# Matching a minibinder to a patchwork of charge and hydrocarbon

How does a small protein cover a surface where nonpolar side chains lie among serines, lysines and glutamates? Burying hydrocarbon is favorable, but a polar group that loses its water needs a new partner. That is the problem posed by our target, a PTS EIIA type-2 domain-containing protein from Companilactobacillus.

Target sequence: MKLNKNNVFANLPMSNYDEVKALSLISYAVAKKLNISEQEVKSSFLSREATCSSSIGEKIAIPKASASEVSEPQIFAFTSEMPIDWVSVDDKPVNIFLAIVAKSNVDIDYEGIKKQLLKNAEKLQKSKIDPDQLTNTINDLLLQGVEI

Starting minibinder, 65 residues: MTLLEAFLREVDELTVEKGQPLNPRVSERLVKALMAPEASGITREQEHQTPEYQAVFRILKKEPQ

Computed backbone of the complex, before any changes:
């Protein structure tokens, strides 16, 4: 699985954001890029968040949505200028999102992705402003330990 | 169908049909936010004029594939 730089939305000015606002903005971008229903994508991100927080700690989250319209798993990266209020495993806000959209029965190595992101959390924070640097950093992490 | 209705239906599918647990702290927070009346006070048109939606829109325009 590889992050396309056109799916990178870096350094967004998300003022006074929380989980619902952040997932709404993510859903807007995802729905437009994939040409699918925004409400269906938003409902999918939110419902999955309700079963298990996508926070992995260290200000990082991996929001998940299901969409039957995608033939292969799709990944998107979002970063925020400002901390986003989130129910997090470590009580920290979130400012980096790796959003994953796939068919409902596709098996994705989320533990592998989580481990690589956490191992490199400081590098991700340094890269989060520059979309090209962020793209390269994430793809290097995905190549080292994760195949989807 | 409203967003709240779609959300609740999908949560029911994940929990009942697929056996996933419900995180009550997260779910209560999300339901509260979805049920909040026009607390933000902005329309969808006004939302799209915000800096963050405009930033997303500019990126979408560059490569509309």

All structures here, and the effect of every substitution, are computed predictions rather than measurements. Each variant is compared with the parent sequence, meaning the best design so far.

## Helix 1 and the target's serine-rich helix

Does L14R compromise binding? Yes, predicted binding is weaker. In binder helix 1, Leu14 rests against target Ser47, Arg48 and Thr51. Arginine still reaches the latter two, but puts a positive charge beside Arg48, and the binder's hydrogen bonds to target Ser43 and Thr51 disappear. Repulsion is a likely cause, and Leu14 stays.

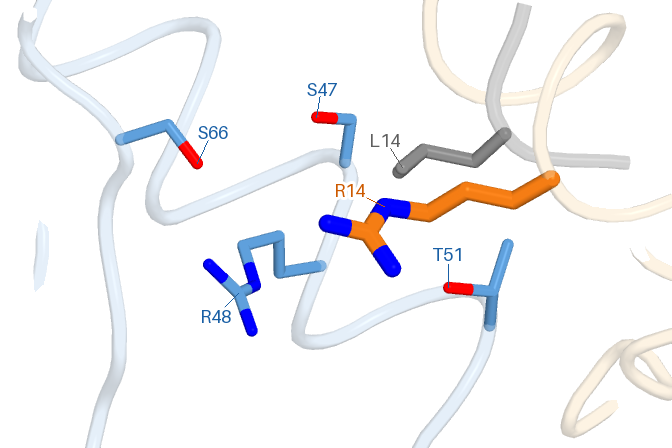
L14R beside target Ser47, Arg48 and Thr51, with the old side chain gray, the new one orange and target residues blue. Here and below, any dashes link polar atoms that lie close in one sampled model; the text follows the consensus of the predictions, so the two can differ.

Does E10D make this a weaker binder? No, it is predicted to make a stronger one. The shorter acid keeps a hydrogen bond to target Ser43, but gives up another to the Ser44 backbone and a salt bridge with Arg48, and it sits near the like-charged Glu40. Meanwhile, binder Arg9 pairs with that same Glu40, and binder Gln20 and Val26 gain packing against target Thr51 and Ser53. These indirect gains may outweigh the local losses. E10D enters the parent sequence.

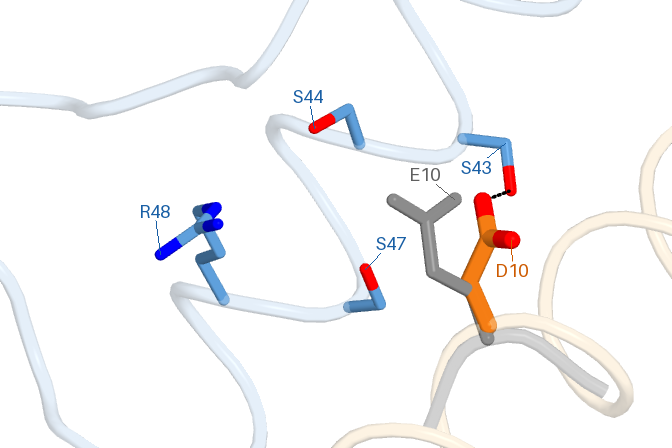
E10D with target Ser43, Ser44, Ser47 and Arg48.

How does the F7T variant bind compared with its parent? Far more weakly, according to the prediction. Binder Phe7 spreads its ring over target Leu46, Ser47 and Ala50. Threonine preserves the backbone hydrogen bond to target Ser43 but loses that packing, probably because it is too small to span the patch. Phe7 stays.

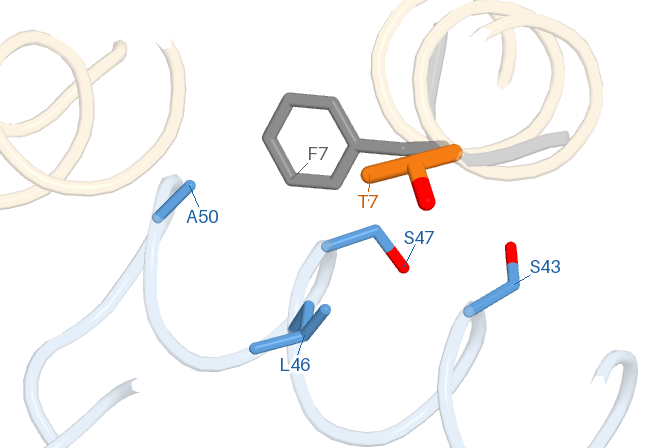
F7T with target Ser43, Leu46, Ser47 and Ala50.

## Around target Lys42, Leu46 and Leu25

If P37E were adopted, would it be worth keeping? Yes, modelled binding improves. Pro37, in binder helix 2, has no consistent contact with the target, whereas glutamate forms a salt bridge with target Lys42. A few packing contacts elsewhere are lost. The charge pair plausibly explains the gain, though removing proline may also relax the helix. P37E is carried forward.

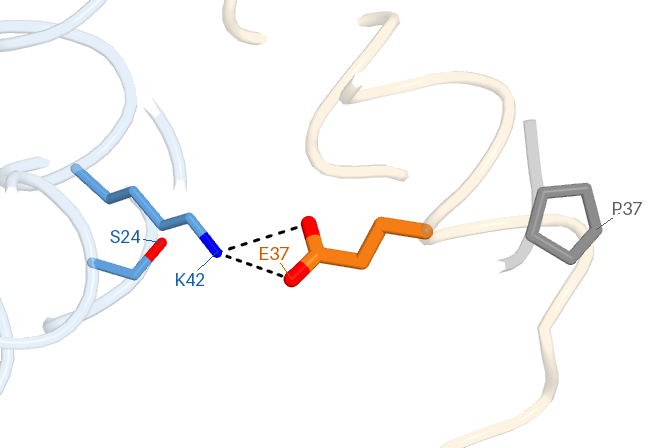
P37E with target Ser24 and Lys42.

Should we keep or toss V56M? Either would do, since predicted binding is about the same. In binder helix 4, Val56 sits among target Phe9, Leu12, Leu25, Tyr28 and Ala29. Methionine touches all of these and reaches Phe78 too. However, binder Glu52 loses its contacts with target Tyr17 and Leu25, and binder Glu47 replaces Glu37 as the partner of target Lys42. Gains and losses may cancel, and the parent keeps valine.

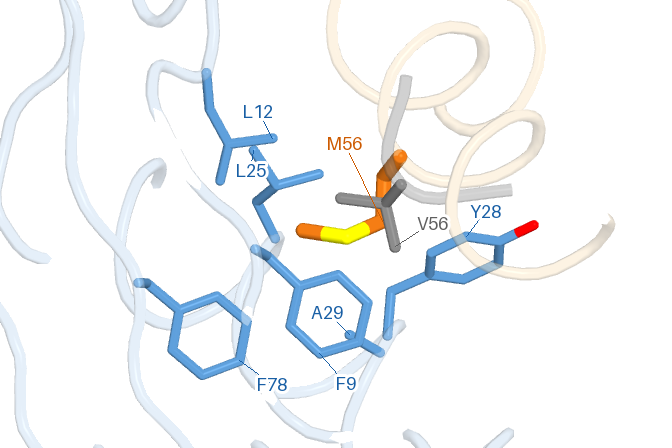
V56M among target Phe9, Leu12, Leu25, Tyr28, Ala29 and Phe78.

With Glu37 now in the binder, is F7T a good idea or a bad one? A bad one, as predicted binding again drops sharply. Threonine retains the backbone bond to target Ser43 and this time touches Ser47, but the ring's contacts with Leu46 and Ala50 are gone. Binder Leu30 also loses its hold on target Glu49 and Ala50. The added salt bridge apparently cannot make up for this packing, so Phe7 remains.

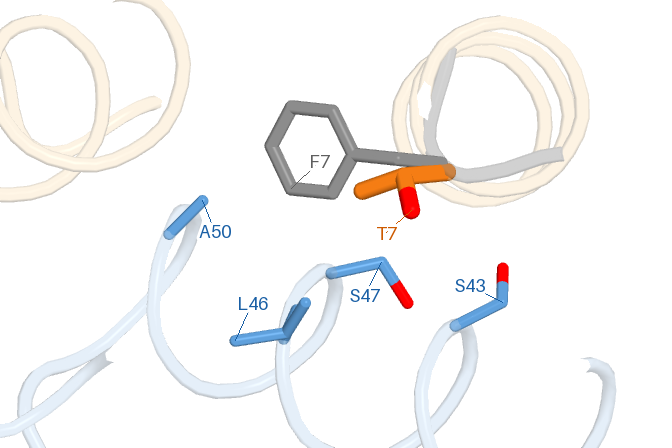
F7T in the Glu37-containing binder, with target Ser43, Leu46, Ser47 and Ala50.

Does L3D compromise binding? It doesn't; it is predicted to strengthen it. Leu3, at the start of binder helix 1, lies against target Gln39, Lys42 and Ser43, a polar setting for a hydrocarbon. Aspartate hydrogen-bonds to Gln39 and forms a salt bridge with Lys42, which probably suits these neighbors better. Farther away, binder Glu52 loses its hydrogen bond to target Tyr17. L3D joins E10D and P37E in the parent sequence.

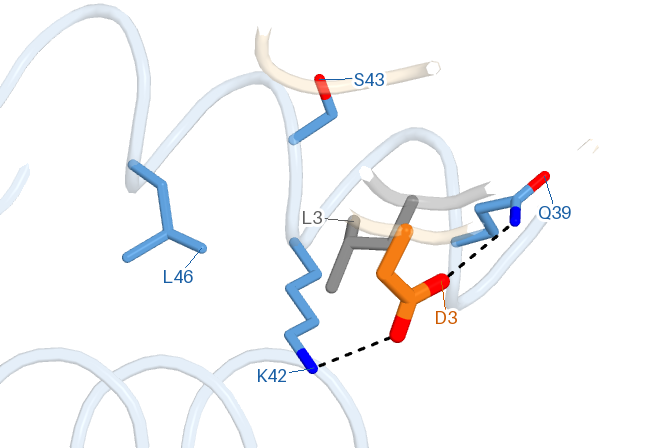
L3D with target Gln39, Lys42, Ser43 and Leu46.

## Helix 4 and the target's Pro13 loop

Does A55M make this a weaker binder? No, computed binding is essentially unchanged. Binder Ala55 touches target Pro13, and methionine extends the contact to Leu12, while binder Glu52 gains a hydrogen bond to the backbone of target Met14. The longer side chain seems to be accommodated, but the extra contacts bring no clear benefit. Alanine stays.

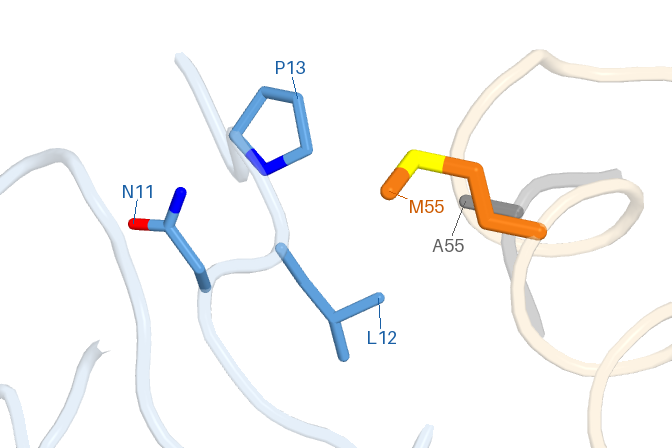
A55M with target Asn11, Leu12 and Pro13.

How, then, does A55V compare with the parent? It is predicted to bind far more weakly. Valine only grazes target Leu12 and Pro13, and the binder shifts on the target. Binder Arg25 finds new partners in target Ser88 and Asp91, but binder Met1 and Asp3 lose their hydrogen bonds to target Gln39.

Size alone is a poor explanation, because methionine is tolerated. Valine branches right next to the backbone, so it may be unable to turn its bulk aside, and it favors a helix less than alanine or methionine does. The parent keeps Ala55.

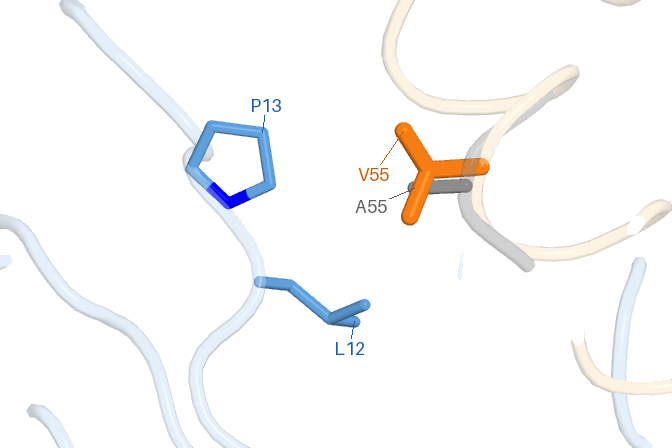
A55V with target Leu12 and Pro13.

## The edge at target Thr51

Would Q20L be worth adopting? Not especially, as predicted binding barely changes. Gln20, in a binder loop, only brushes target Thr51. Leucine settles against it, and distant binder Glu63 gains a salt bridge with target Lys33. Neither contact appears to add much, and Gln20 stays.

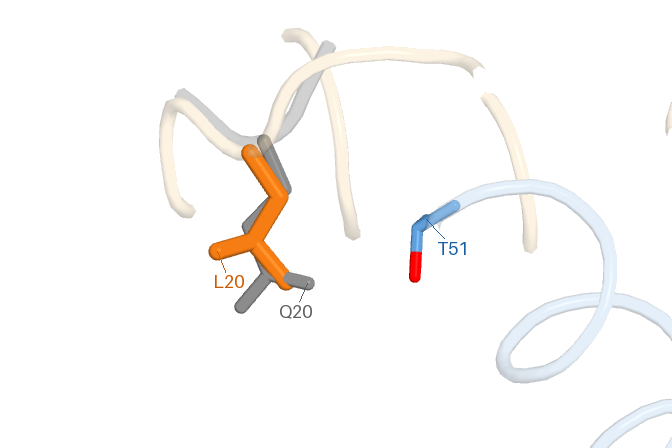
Q20L beside target Thr51.

What about L14N, keep or toss? Either, for modelled binding is much the same. Asparagine makes only glancing contact with target Ser47, Arg48 and Thr51, where leucine packs. That packing therefore seems dispensable, which supports the inference that arginine's trouble here comes from its charge or bulk. Leu14 is retained.

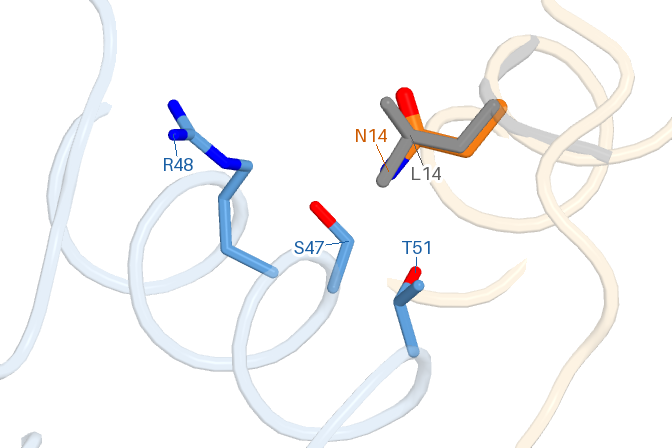
L14N with target Ser47, Arg48 and Thr51.

## The binder's terminal loops

Is E63I a good idea or a bad one? Neither, really, since predicted binding holds steady. Binder Glu63 lies against target Asn6, while isoleucine makes no lasting contact. This suggests that touching Asn6 contributes little. The substitution is not carried forward.

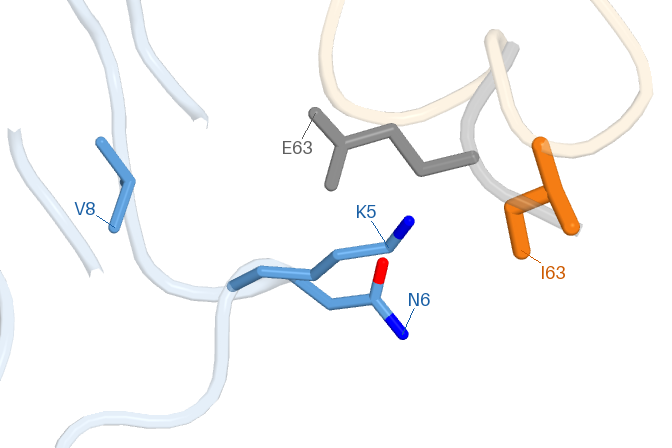
E63I with target Lys5, Asn6 and Val8.

Does E63T compromise binding? No, binding is expected to remain intact. Threonine keeps the contact with target Asn6 and adds a hydrogen bond to Lys33, while binder Leu60 gains contact with target Tyr28. A hydrogen bond from a loop may do little more than replace one to water. The parent is unchanged.

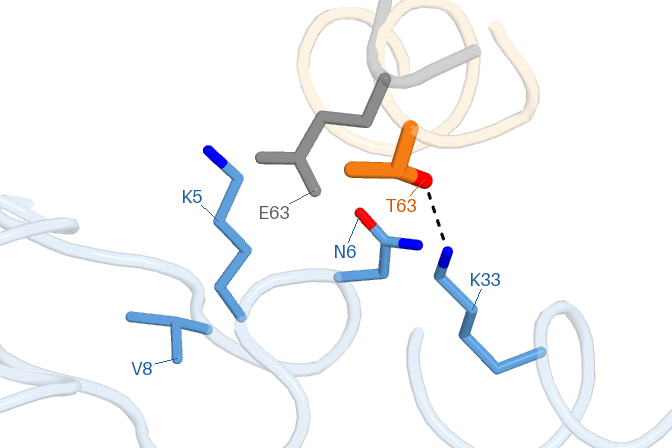
E63T with target Lys5, Asn6, Val8 and Lys33.

Does reversing the charge with E63K weaken the binder? No, predicted binding is about level. Lysine still touches target Asn6, although its charge now lies near target Lys5. A mobile, solvated loop could soften that repulsion, which would fit this position's indifference to isoleucine and threonine. Glu63 stays.

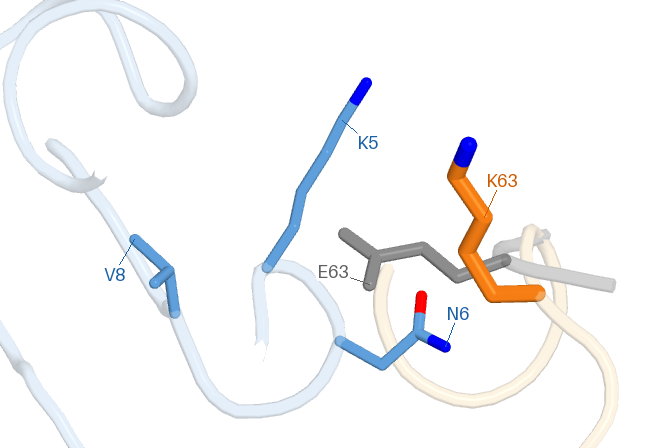
E63K with target Lys5, Asn6 and Val8.

How does the T2K variant bind relative to the parent? About as well, by prediction. At binder position 2, threonine and lysine alike merely skim target Gln39, so the added charge has no evident partner. Thr2 remains.

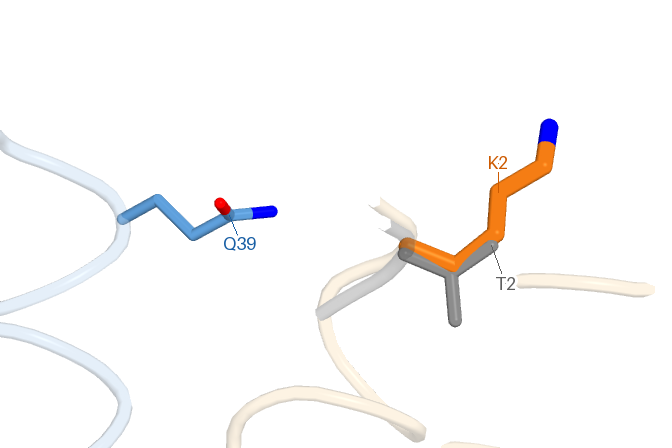
T2K beside target Gln39.

If Q65G were adopted, would it earn its place? Not particularly, since computed binding hardly moves. Neither glutamine nor glycine at the binder's C-terminus holds a stable contact with the target, so there is probably little to gain or lose. Gln65 stays.

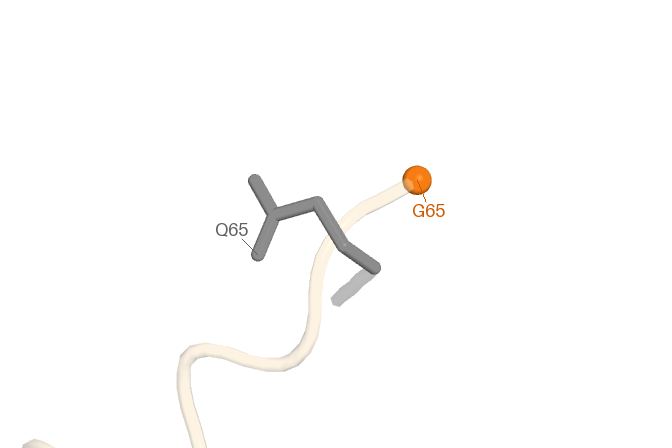
Q65G, with the old binder laid onto the new pose and no target residue close enough to draw.

## What this target wants

The best design overall carries L3D, E10D and P37E. It is predicted to bind far better than the starting sequence, and its interface is modelled with confidence.

Final sequence: MTDLEAFLRDVDELTVEKGQPLNPRVSERLVKALMAEEASGITREQEHQTPEYQAVFRILKKEPQ

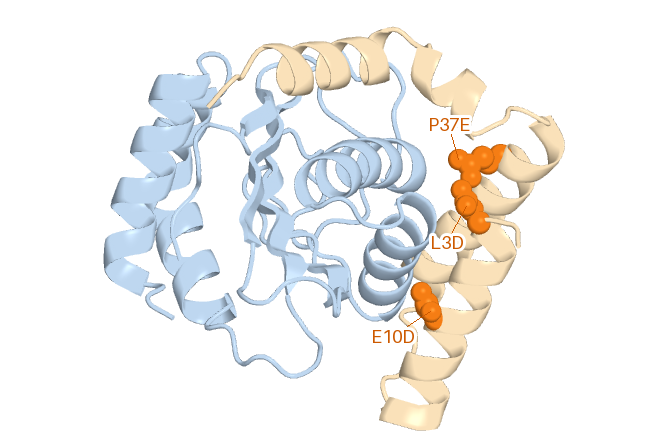
The final complex, with the target pale blue, the binder pale orange and the side chains changed by L3D, E10D and P37E as orange spheres.

The predictions favor nonpolar cover for two patches. Binder Phe7 supplies a large ring over target Leu46 and Ala50, with binder Leu30 and Leu34 alongside. Binder Tyr53, Val56, Ile59 and Leu60 cover the patch around target Phe9, Leu25 and Tyr28, although of these four only position 56 is varied, and methionine serves as well as valine.

Around those patches, the predictions favor matched polar groups: acids at binder positions 3 and 37 facing target Lys42, and aspartate over glutamate at position 10, with binder Arg9 pairing with target Glu40. Binder Arg29 and Arg44 also meet target acids in the model, though their contribution is untested.

They argue against trading the ring at binder position 7 for a small side chain such as threonine, placing arginine at 14 beside target Arg48, or putting β-branched valine at 55. The substitutions tried at binder positions 2, 20, 63 and 65 make little predicted difference, even when they add a contact.